# Fitting a minibinder to a helix and a strand edge

The surface this binder covers is a helix and the edge of a neighbouring β-strand on the target, an excisionase-family DNA binding domain-containing protein from Alphaproteobacteria. The 80-residue minibinder lays its first helix against the target's helix and pairs its first strand with the target's strand.

Target sequence: MNVFHTVEQVAERLGLHPKTVLRFIREGRLRATRVGKSYRIIASDLDAFAGVDTSAAKHSVRVTSILEVGDLDLDRAQTIATFLSTAIMSTQARPNPIQLTTAFDDAARLLKVVIIGTPADTAQLLQLTQIQLENLR

Starting binder: HLTEREVILDIIYAVFDRFFAKAREVKAEIGEPVKWALTSPQYDDDGRFAMLGVYSFGDRELPLEFSAPTPRELRRKLFN

Modelled complex:
Amino acid sequence: MNVFHTVEQVAERLGLHPKTVLRFIREGRLRATRVGKSYRIIASDLDAFAGVDTSAAKHSVRVTSILEVGDLDLDRAQTIATFLSTAIMSTQARPNPIQLTTAFDDAARLLKVVIIGTPADTAQLLQLTQIQLENLR
Amino acid sequence: HLTEREVILDIIYAVFDRFFAKAREVKAEIGEPVKWALTSPQYDDDGRFAMLGVYSFGDRELPLEFSAPTPRELRRKLFN
């Protein structure tokens, strides 16, 4: 089993022209590492791309959610904001990455987190956030 | 040597550390409450990899931008 694929191998596997695969790489839809003059695609990233792309569905659904966490000092706000930003970084290579903005009001001791993503991604991130908040105590 | 994932992780940690360190510095020096906002890393409409932020204190706002054409270039800027 090959861990890495070339652009040509990906094109053959997906039934696409190599130019189309290169476009997906340039658009950030398919993650690739450049080795010399060529790209290498990790087998797991290709599998995720192929599976996610089949859900380009009849309905395009985006959820905007606002999470408010009170009674935080700056240190704990930093911990939560950093955790959430790292938790979503894997979505950056997908067609619909999670967008996240964190805001903190020191006087109110209030962290607000705006999350924009698919219903599935939003639900998973909110559950993970609750677990993280419980562990910080 | 670093993977793209490792590059982006380095960026996230570095930006958040600097952003919060600055917030603490402002709070300590001015003695006023600070508000701030910071986006997650993302590509903008021009294709640049960026994190955008702002501090608010009193009636002032200080925008900050951490951006470069690629994640590797942004990491290079942050670690120099």
């Amino acid at each position: 089993m090959n861990v890495f694929h070339t652009v040509e191998q990906v094109a053959e596997r997906l039934g696409l022209h190599p130019k189309t695969v290169l476009r997906f790489i340039r658009e950030g839809r398919l993650r690739a590492t450049r080795v010399g003059k060529s790209y290498r695609i990790i087998a797991s990233d290709l599998d995720a791309f192929a599976g996610v792309d089949t859900s380009a569905a009849k309905h395009s659904v985006r959820v905007t959610s606002i999470l408010e966490v009170g009674d935080l000092d700056l240190d704990r706000a930093q911990t939560i904001a950093t955790f959430l930003s790292t938790a979503i970084m894997s979505t950056q290579a997908r067609p619909n990455p999670i967008q996240l903005t964190t805001a903190f009001d020191d006087a109110a001791r209030l962290l607000k987190v705006v999350i924009i993503g698919t219903p599935a991604d939003t639900a998973q991130l909110l559950q993970l956030t609750q677990i993280q908040l419980e562990n910080l105590r | 040597h670093l993977t793209e994932r490792e590059v982006i992780l380095d960026i996230i940690y570095a930006v958040f550390d600097r952003f919060f360190a600055k917030a603490r510095e402002v709070k300590a020096e001015i003695g006023e409450p600070v508000k701030w906002a910071l986006t997650s890393p993302q590509y903008d409409d021009d294709g640049r990899f960026a994190m955008l932020g702002v501090y608010s204190f009193g009636d002032r706002e200080l925008p900050l931008e951490f951006s470069a054409p690629t994640p590797r270039e942004l990491r290079r800027k942050l670690f120099n």

Each outcome reflects how a structure prediction model sees the interface; structures and outcomes alike are computed, not measured. All substitutions are in the binder, and each mutant is compared with the incumbent, the best design so far.

## 1. D17L/P41S

Is D17L/P41S favourable or unfavourable for binding?

Prediction: Strongly unfavourable. Binder Asp17, in the first helix, hydrogen-bonds to target Gln78, while binder loop residue Pro41 grazes target Ser85 and Gln92. The mutant cannot be placed reliably, and neither substitution can be blamed alone.

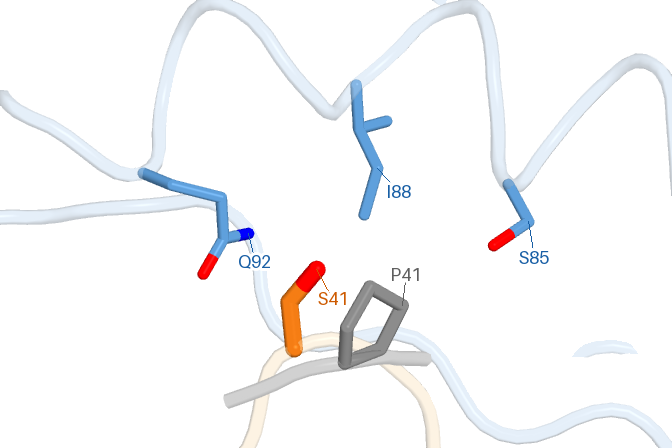
P41S overlaid on the earlier pose, with the old side chain gray, the new one orange and target Ser85, Ile88 and Gln92 blue. In every panel, a dashed line is a polar contact in that particular model; the discussion ignores those that don't recur across predictions.

## 2. W36H

What does W36H do to affinity for the target?

Prediction: It lowers it sharply. Binder Trp36, in the first strand, rests against target Thr102, Ala103, Phe104 and Leu111, and pairs backbones with Phe104. No dependable pose emerges with histidine, whose smaller, more polar ring probably cannot cover this patch.

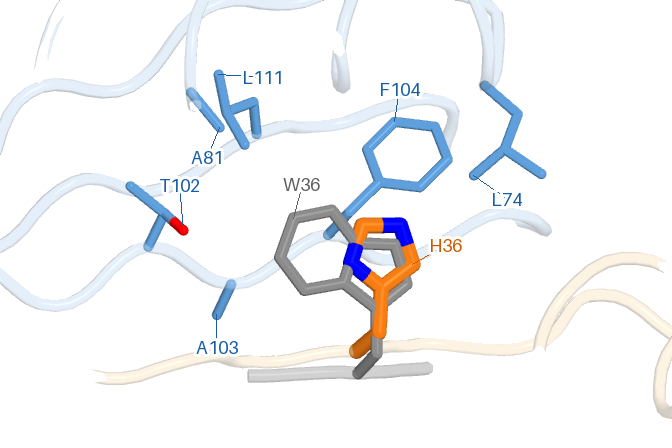
W36H overlaid on the earlier pose, near target Thr102, Ala103, Phe104 and Leu111.

## 3. P41D

With P41D, does the binder hold the target any differently?

Prediction: Yes, its hold weakens. Proline in this loop brushes target Ser85 and Gln92; aspartate brushes only Gln92. Binder Thr39 gains a hydrogen bond to target Thr101, but binder Ser40 loses its side-chain bond to target Leu100. Proline's rigidity may help shape the loop.

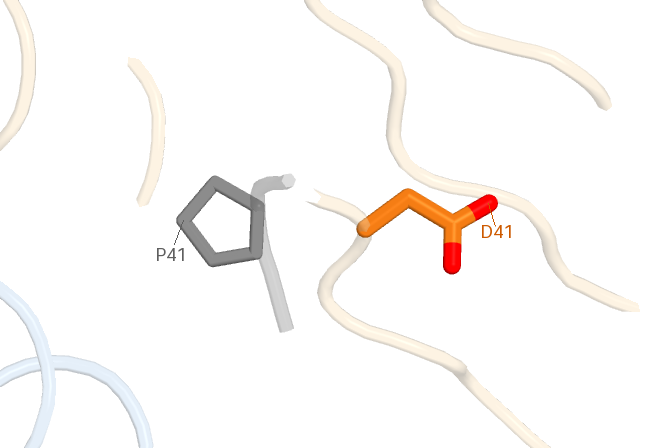
P41D, with the old binder overlaid on the new pose and no target residue close enough to draw.

## 4. R5N

Is R5N worth pursuing for binding?

Prediction: No, it binds far worse. Binder Arg5, early in the first helix, lies against target Met89. The mutant's placement is uncertain, but short, polar asparagine plausibly offers methionine less packing surface than arginine's long stem.

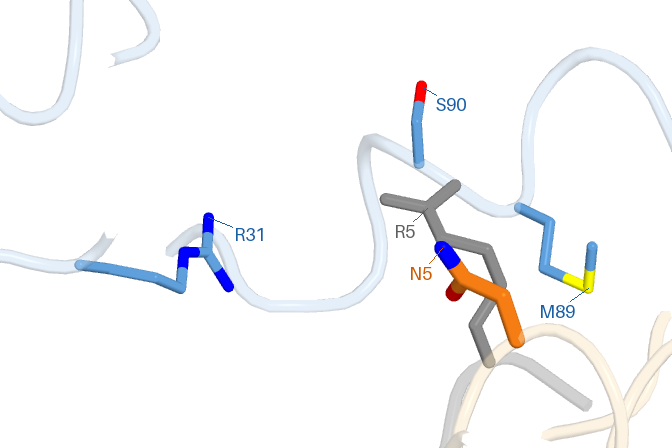
R5N with target Arg31, Met89 and Ser90.

## 5. S40L

If S40L is introduced, is binding expected to drop?

Prediction: Yes, steeply. Binder loop residue Ser40 touches target Leu100 and bonds to its backbone through both main chain and hydroxyl. Leucine yields no trustworthy pose, perhaps because its bulk crowds the end of the strand pairing.

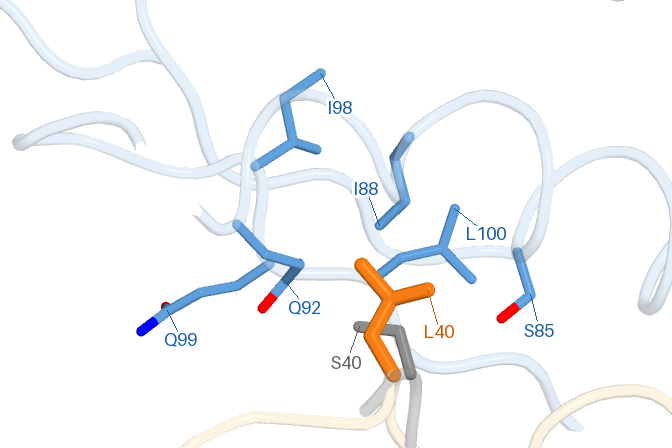
S40L overlaid on the earlier pose, near target Ile88, Ile98, Gln99 and Leu100.

## 6. L38F/S40G

Is L38F/S40G a worse binder than the incumbent?

Prediction: Yes, much worse. Binder Leu38, in the first strand, pairs backbones with target Thr102, as binder Ser40 does with target Leu100. The mutant has no reliable pose, and this pair alone cannot show which substitution is responsible.

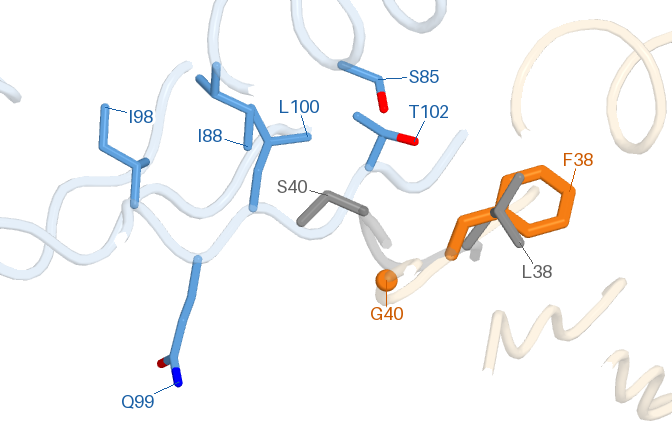
L38F/S40G overlaid on the earlier pose, near target Ser85, Leu100 and Thr102.

## 7. E4D

Is E4D favourable or unfavourable for binding?

Prediction: Unfavourable. Binder Glu4, in the first helix, has no lasting contact with the target, and the mutant's pose is uncertain, so contacts do not explain the loss. Aspartate's lower helix propensity might contribute.

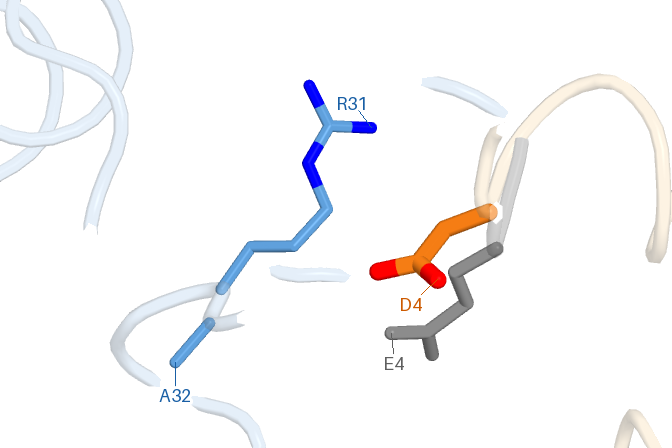
E4D overlaid on the earlier pose, with target Arg31 and Ala32.

## 8. F20I

How does F20I affect affinity?

Prediction: It lowers it greatly. From the first helix, binder Phe20 covers target Leu74, Ala77 and Gln78. The mutant cannot be positioned with confidence; β-branched isoleucine may be a poor replacement for the broad, flat ring.

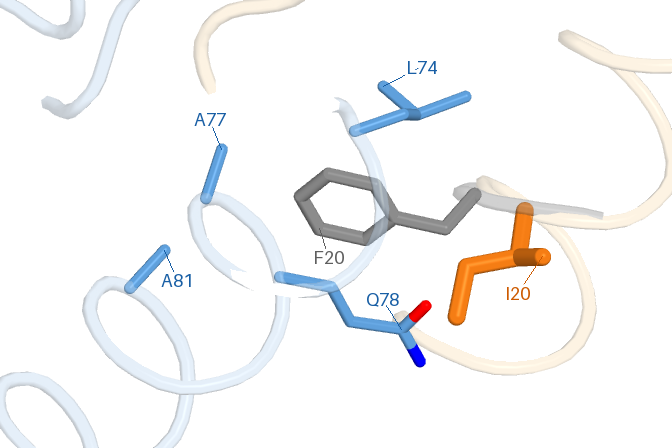
F20I overlaid on the earlier pose, with target Leu74, Ala77, Gln78 and Ala81.

## 9. E4D/R5Y

Does swapping in E4D/R5Y change the binder's hold?

Prediction: Yes, it loosens. Binder position 4 still makes no steady contact, and Tyr5 leans on target Met89 as arginine does. E4D alone also loses ground, so tyrosine need not be the cause.

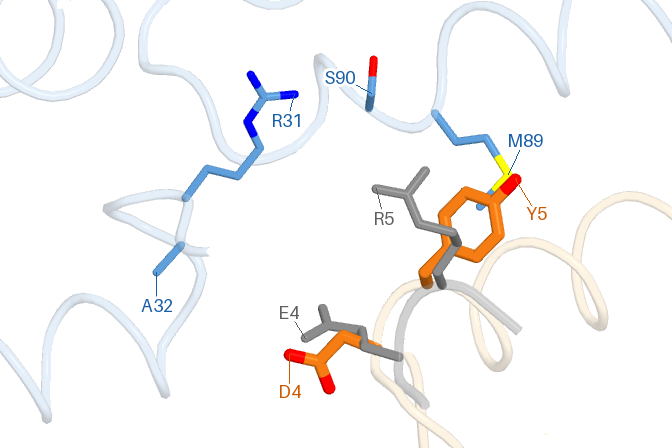
E4D/R5Y with target Arg31, Ala32, Met89 and Ser90.

## 10. S40G

Is S40G worth pursuing for binding?

Prediction: Yes, it binds better and becomes the incumbent. Glycine gives up serine's side-chain contacts with target Leu100 but keeps the backbone pairing. Binder Trp36 and Pro41 gain packing against target Ala81 and Ser85 respectively, and binder Thr39 hydrogen-bonds to target Thr101. Removing the side chain may let the loop settle. This also points to L38F as the likely liability in mutant 6.

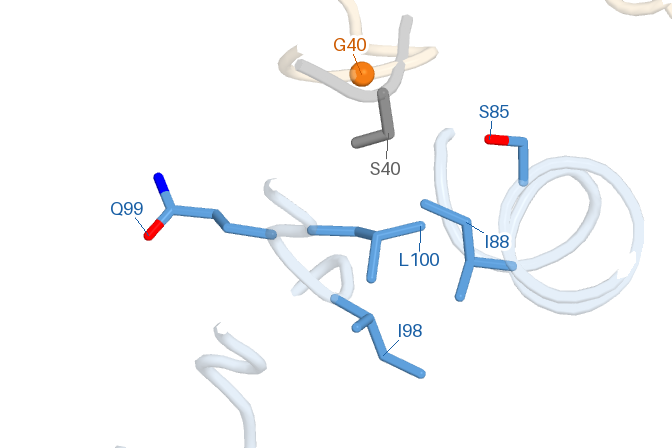
S40G with target Ser85, Ile88, Ile98, Gln99 and Leu100.

## 11. K27N

Is binding expected to drop with K27N?

Prediction: Yes, it drops. Binder Lys27, late in the first helix, forms a salt bridge with Asp106 in a target loop. Shorter, uncharged asparagine hardly reaches it, which probably explains the loss. Binder Thr39 also trades its hydrogen bond to target Thr101 for packing, and binder Tyr43 leaves target Gln92.

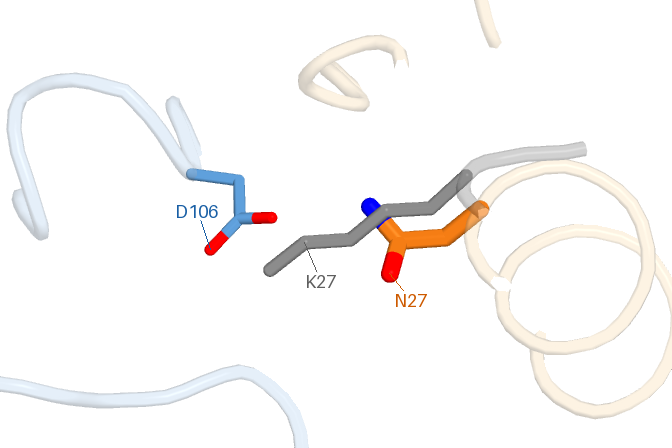
K27N with target Asp106.

## 12. F16A

Does F16A bind worse than the incumbent?

Prediction: No, it binds far better and is carried forward. Binder Phe16, midway along the first helix, contacts target Ala81 and Thr82; alanine keeps only Thr82, while binder Pro33 gains contact with target Asp106. The ring may crowd the target helix, whereas small, helix-friendly alanine could allow a better overall fit.

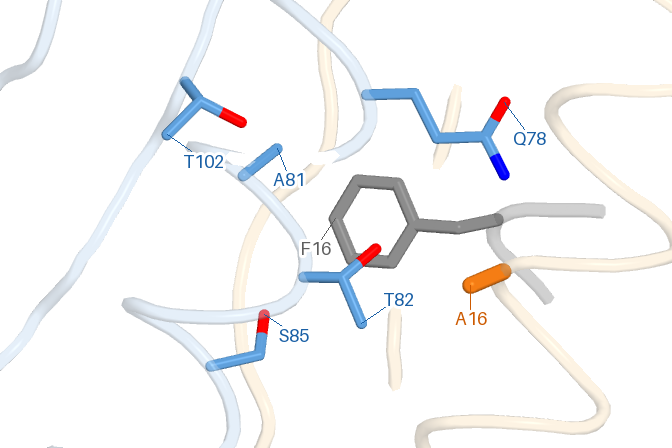
F16A with target Gln78, Ala81, Thr82, Ser85 and Thr102.

## 13. V26I/Y55I

Is V26I/Y55I favourable or unfavourable for binding?

Prediction: Favourable, and both substitutions join the incumbent. Neither binder position, 26 in the first helix or 55 in the third strand, steadily touches the target before or after, though binder Lys27 gains contact with target Leu74. Altered packing within the binder is a possible cause, but the credit cannot be divided.

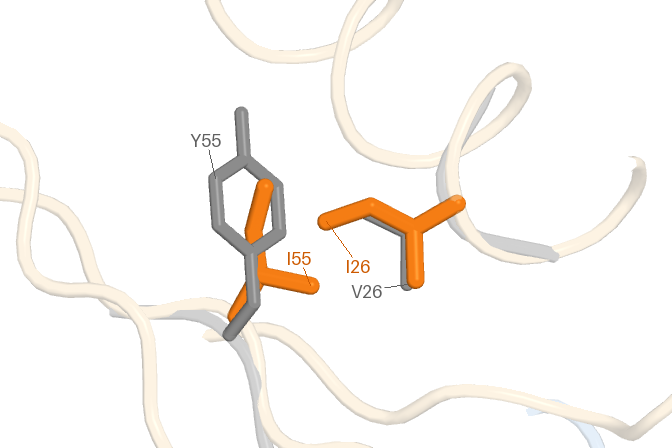
V26I/Y55I, with no target residue close enough to draw.

## 14. I12V/Q42R

What does I12V/Q42R do to affinity?

Prediction: It leaves it about unchanged, so the incumbent stays. In the first helix, binder Val12 keeps isoleucine's contacts with target Ser85 and Thr86 but loses Met89. Binder position 42, in the second strand, only skims target Gln92 either way. New contacts from binder Tyr13 to target Thr86 and binder Gly40 to target Ser85 may compensate.

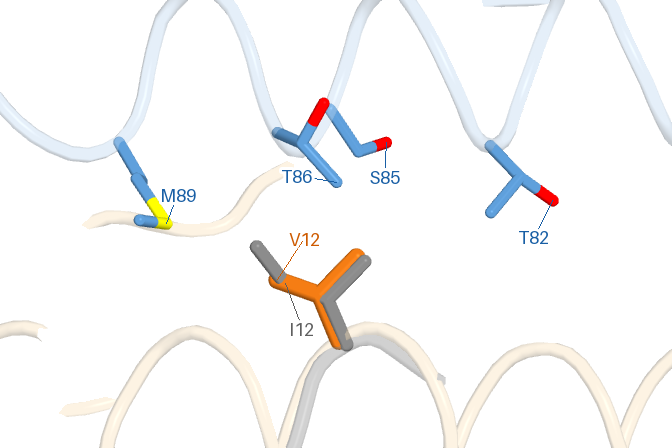
I12V with target Thr82, Ser85, Thr86 and Met89.

## 15. R24Q

With R24Q, does the binder hold on any differently?

Prediction: Not really, and the incumbent remains. Binder Arg24, in the first helix, makes a salt bridge with target Asp75 and a hydrogen bond to target Gln78. Glutamine exchanges both for packing against target Leu74, suggesting that these polar links are replaceable.

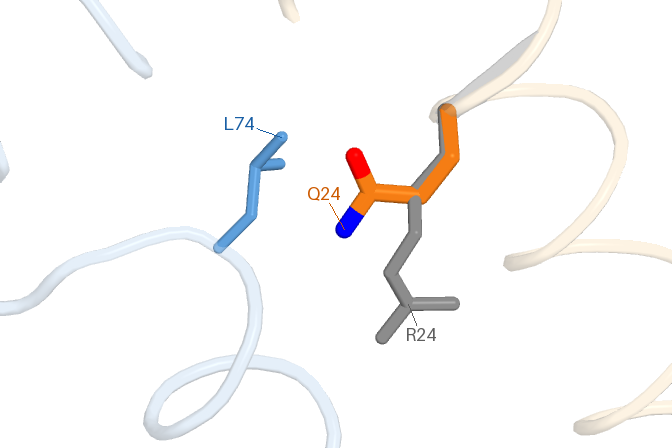
R24Q beside target Leu74, with the old binder overlaid on the new pose.

## 16. F20I/L38T

Is F20I/L38T worth pursuing for binding?

Prediction: No, it binds worse. Binder Ile20 keeps contact with target Gln78 and adds Leu74, while binder Thr38 retains its backbone pairing with target Thr102 and adds a side-chain hydrogen bond. Elsewhere, binder Trp36 shifts its contacts, and binder Arg24 and Lys27 lose their links to target Gln78 and Leu74 respectively. The loss agrees with mutant 8, but the effect of L38T is not isolated.

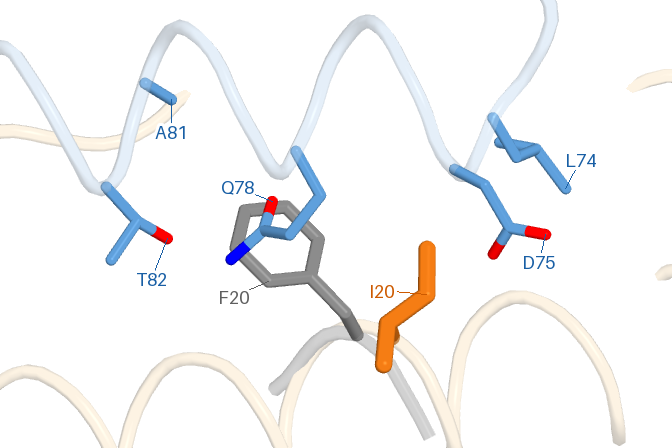
F20I with target Leu74, Asp75, Gln78, Ala81 and Thr82.

## 17. T39Q

If T39Q is introduced, is binding expected to drop?

Prediction: No, it stays level, and the incumbent is kept. Either polar side chain at this first-strand position hydrogen-bonds to target Thr101, which may explain the tie. An added bond from the backbone of binder Gly40 to target Ser85 brings no evident benefit.

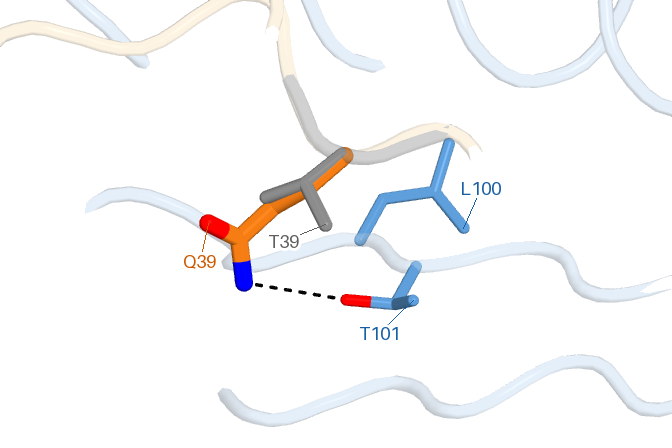
T39Q with target Leu100 and Thr101.

## 18. A37S/G40Q

Is A37S/G40Q a worse binder than the incumbent?

Prediction: Yes, far worse. In the first strand, binder Ser37 meets target Ala103 as alanine does. Binder Gln40 keeps the backbone pairing, adding contacts with target Ile88 and Gln99 and hydrogen bonds to the backbones of target Ile98 and Leu100. However, binder Lys27, Thr39 and Pro41 lose their links to target Leu74, Thr101 and Ser85 respectively. Bulk at position 40 may displace the loop, consistent with S40L, though A37S could contribute.

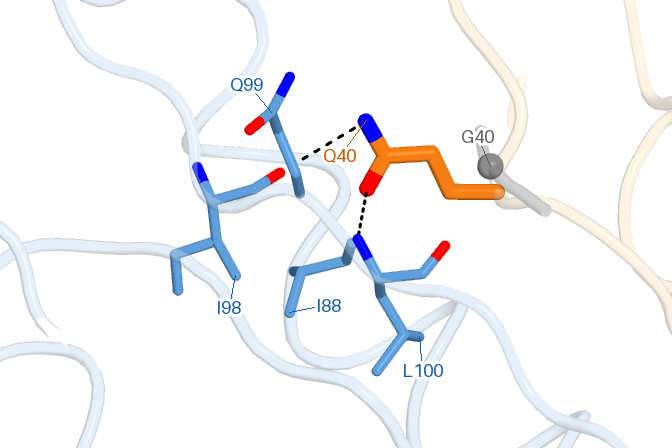
G40Q with target Ile88, Ile98, Gln99 and Leu100.

## The best design

The best design is mutant 13, which carries F16A/V26I/S40G/Y55I. It is predicted to bind far better than the start, and its interface is modelled with confidence.

Final binder: HLTEREVILDIIYAVADRFFAKAREIKAEIGEPVKWALTGPQYDDDGRFAMLGVISFGDRELPLEFSAPTPRELRRKLFN

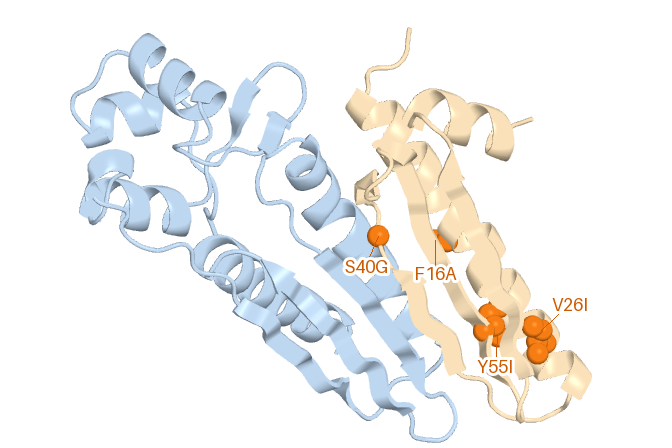
The whole final complex, with the target pale blue, the binder pale orange and side chains that differ from the start as orange spheres.

## What this target wants from a binder

Along the target's strand edge, the predictions favour backbone pairing from binder positions 34, 36, 38 and 40 to target Asp106, Phe104, Thr102 and Leu100. On the binder, they prefer tryptophan's large ring at 36, leucine at 38, a hydrogen-bonding side chain at 39, and glycine followed by proline at 40 and 41.

Along the binder's helix, they favour a long side chain at 5 against target Met89, an aliphatic one at 12, small alanine at 16 and an aromatic ring at 20. A positive charge at 27, reaching target Asp106, appears to matter more than the salt bridge from 24. Away from the interface, isoleucines at 26 and 55 are favoured as a pair.

The predictions argue against bulk at binder positions 16 and 40, asparagine at 5 or 27, aspartate at 4 or 41, isoleucine at 20, histidine at 36 and probably phenylalanine at 38. Extra contacts at one position do not guarantee better predicted binding: at 16 and 40, the favoured residue is the smaller one that touches less of the target.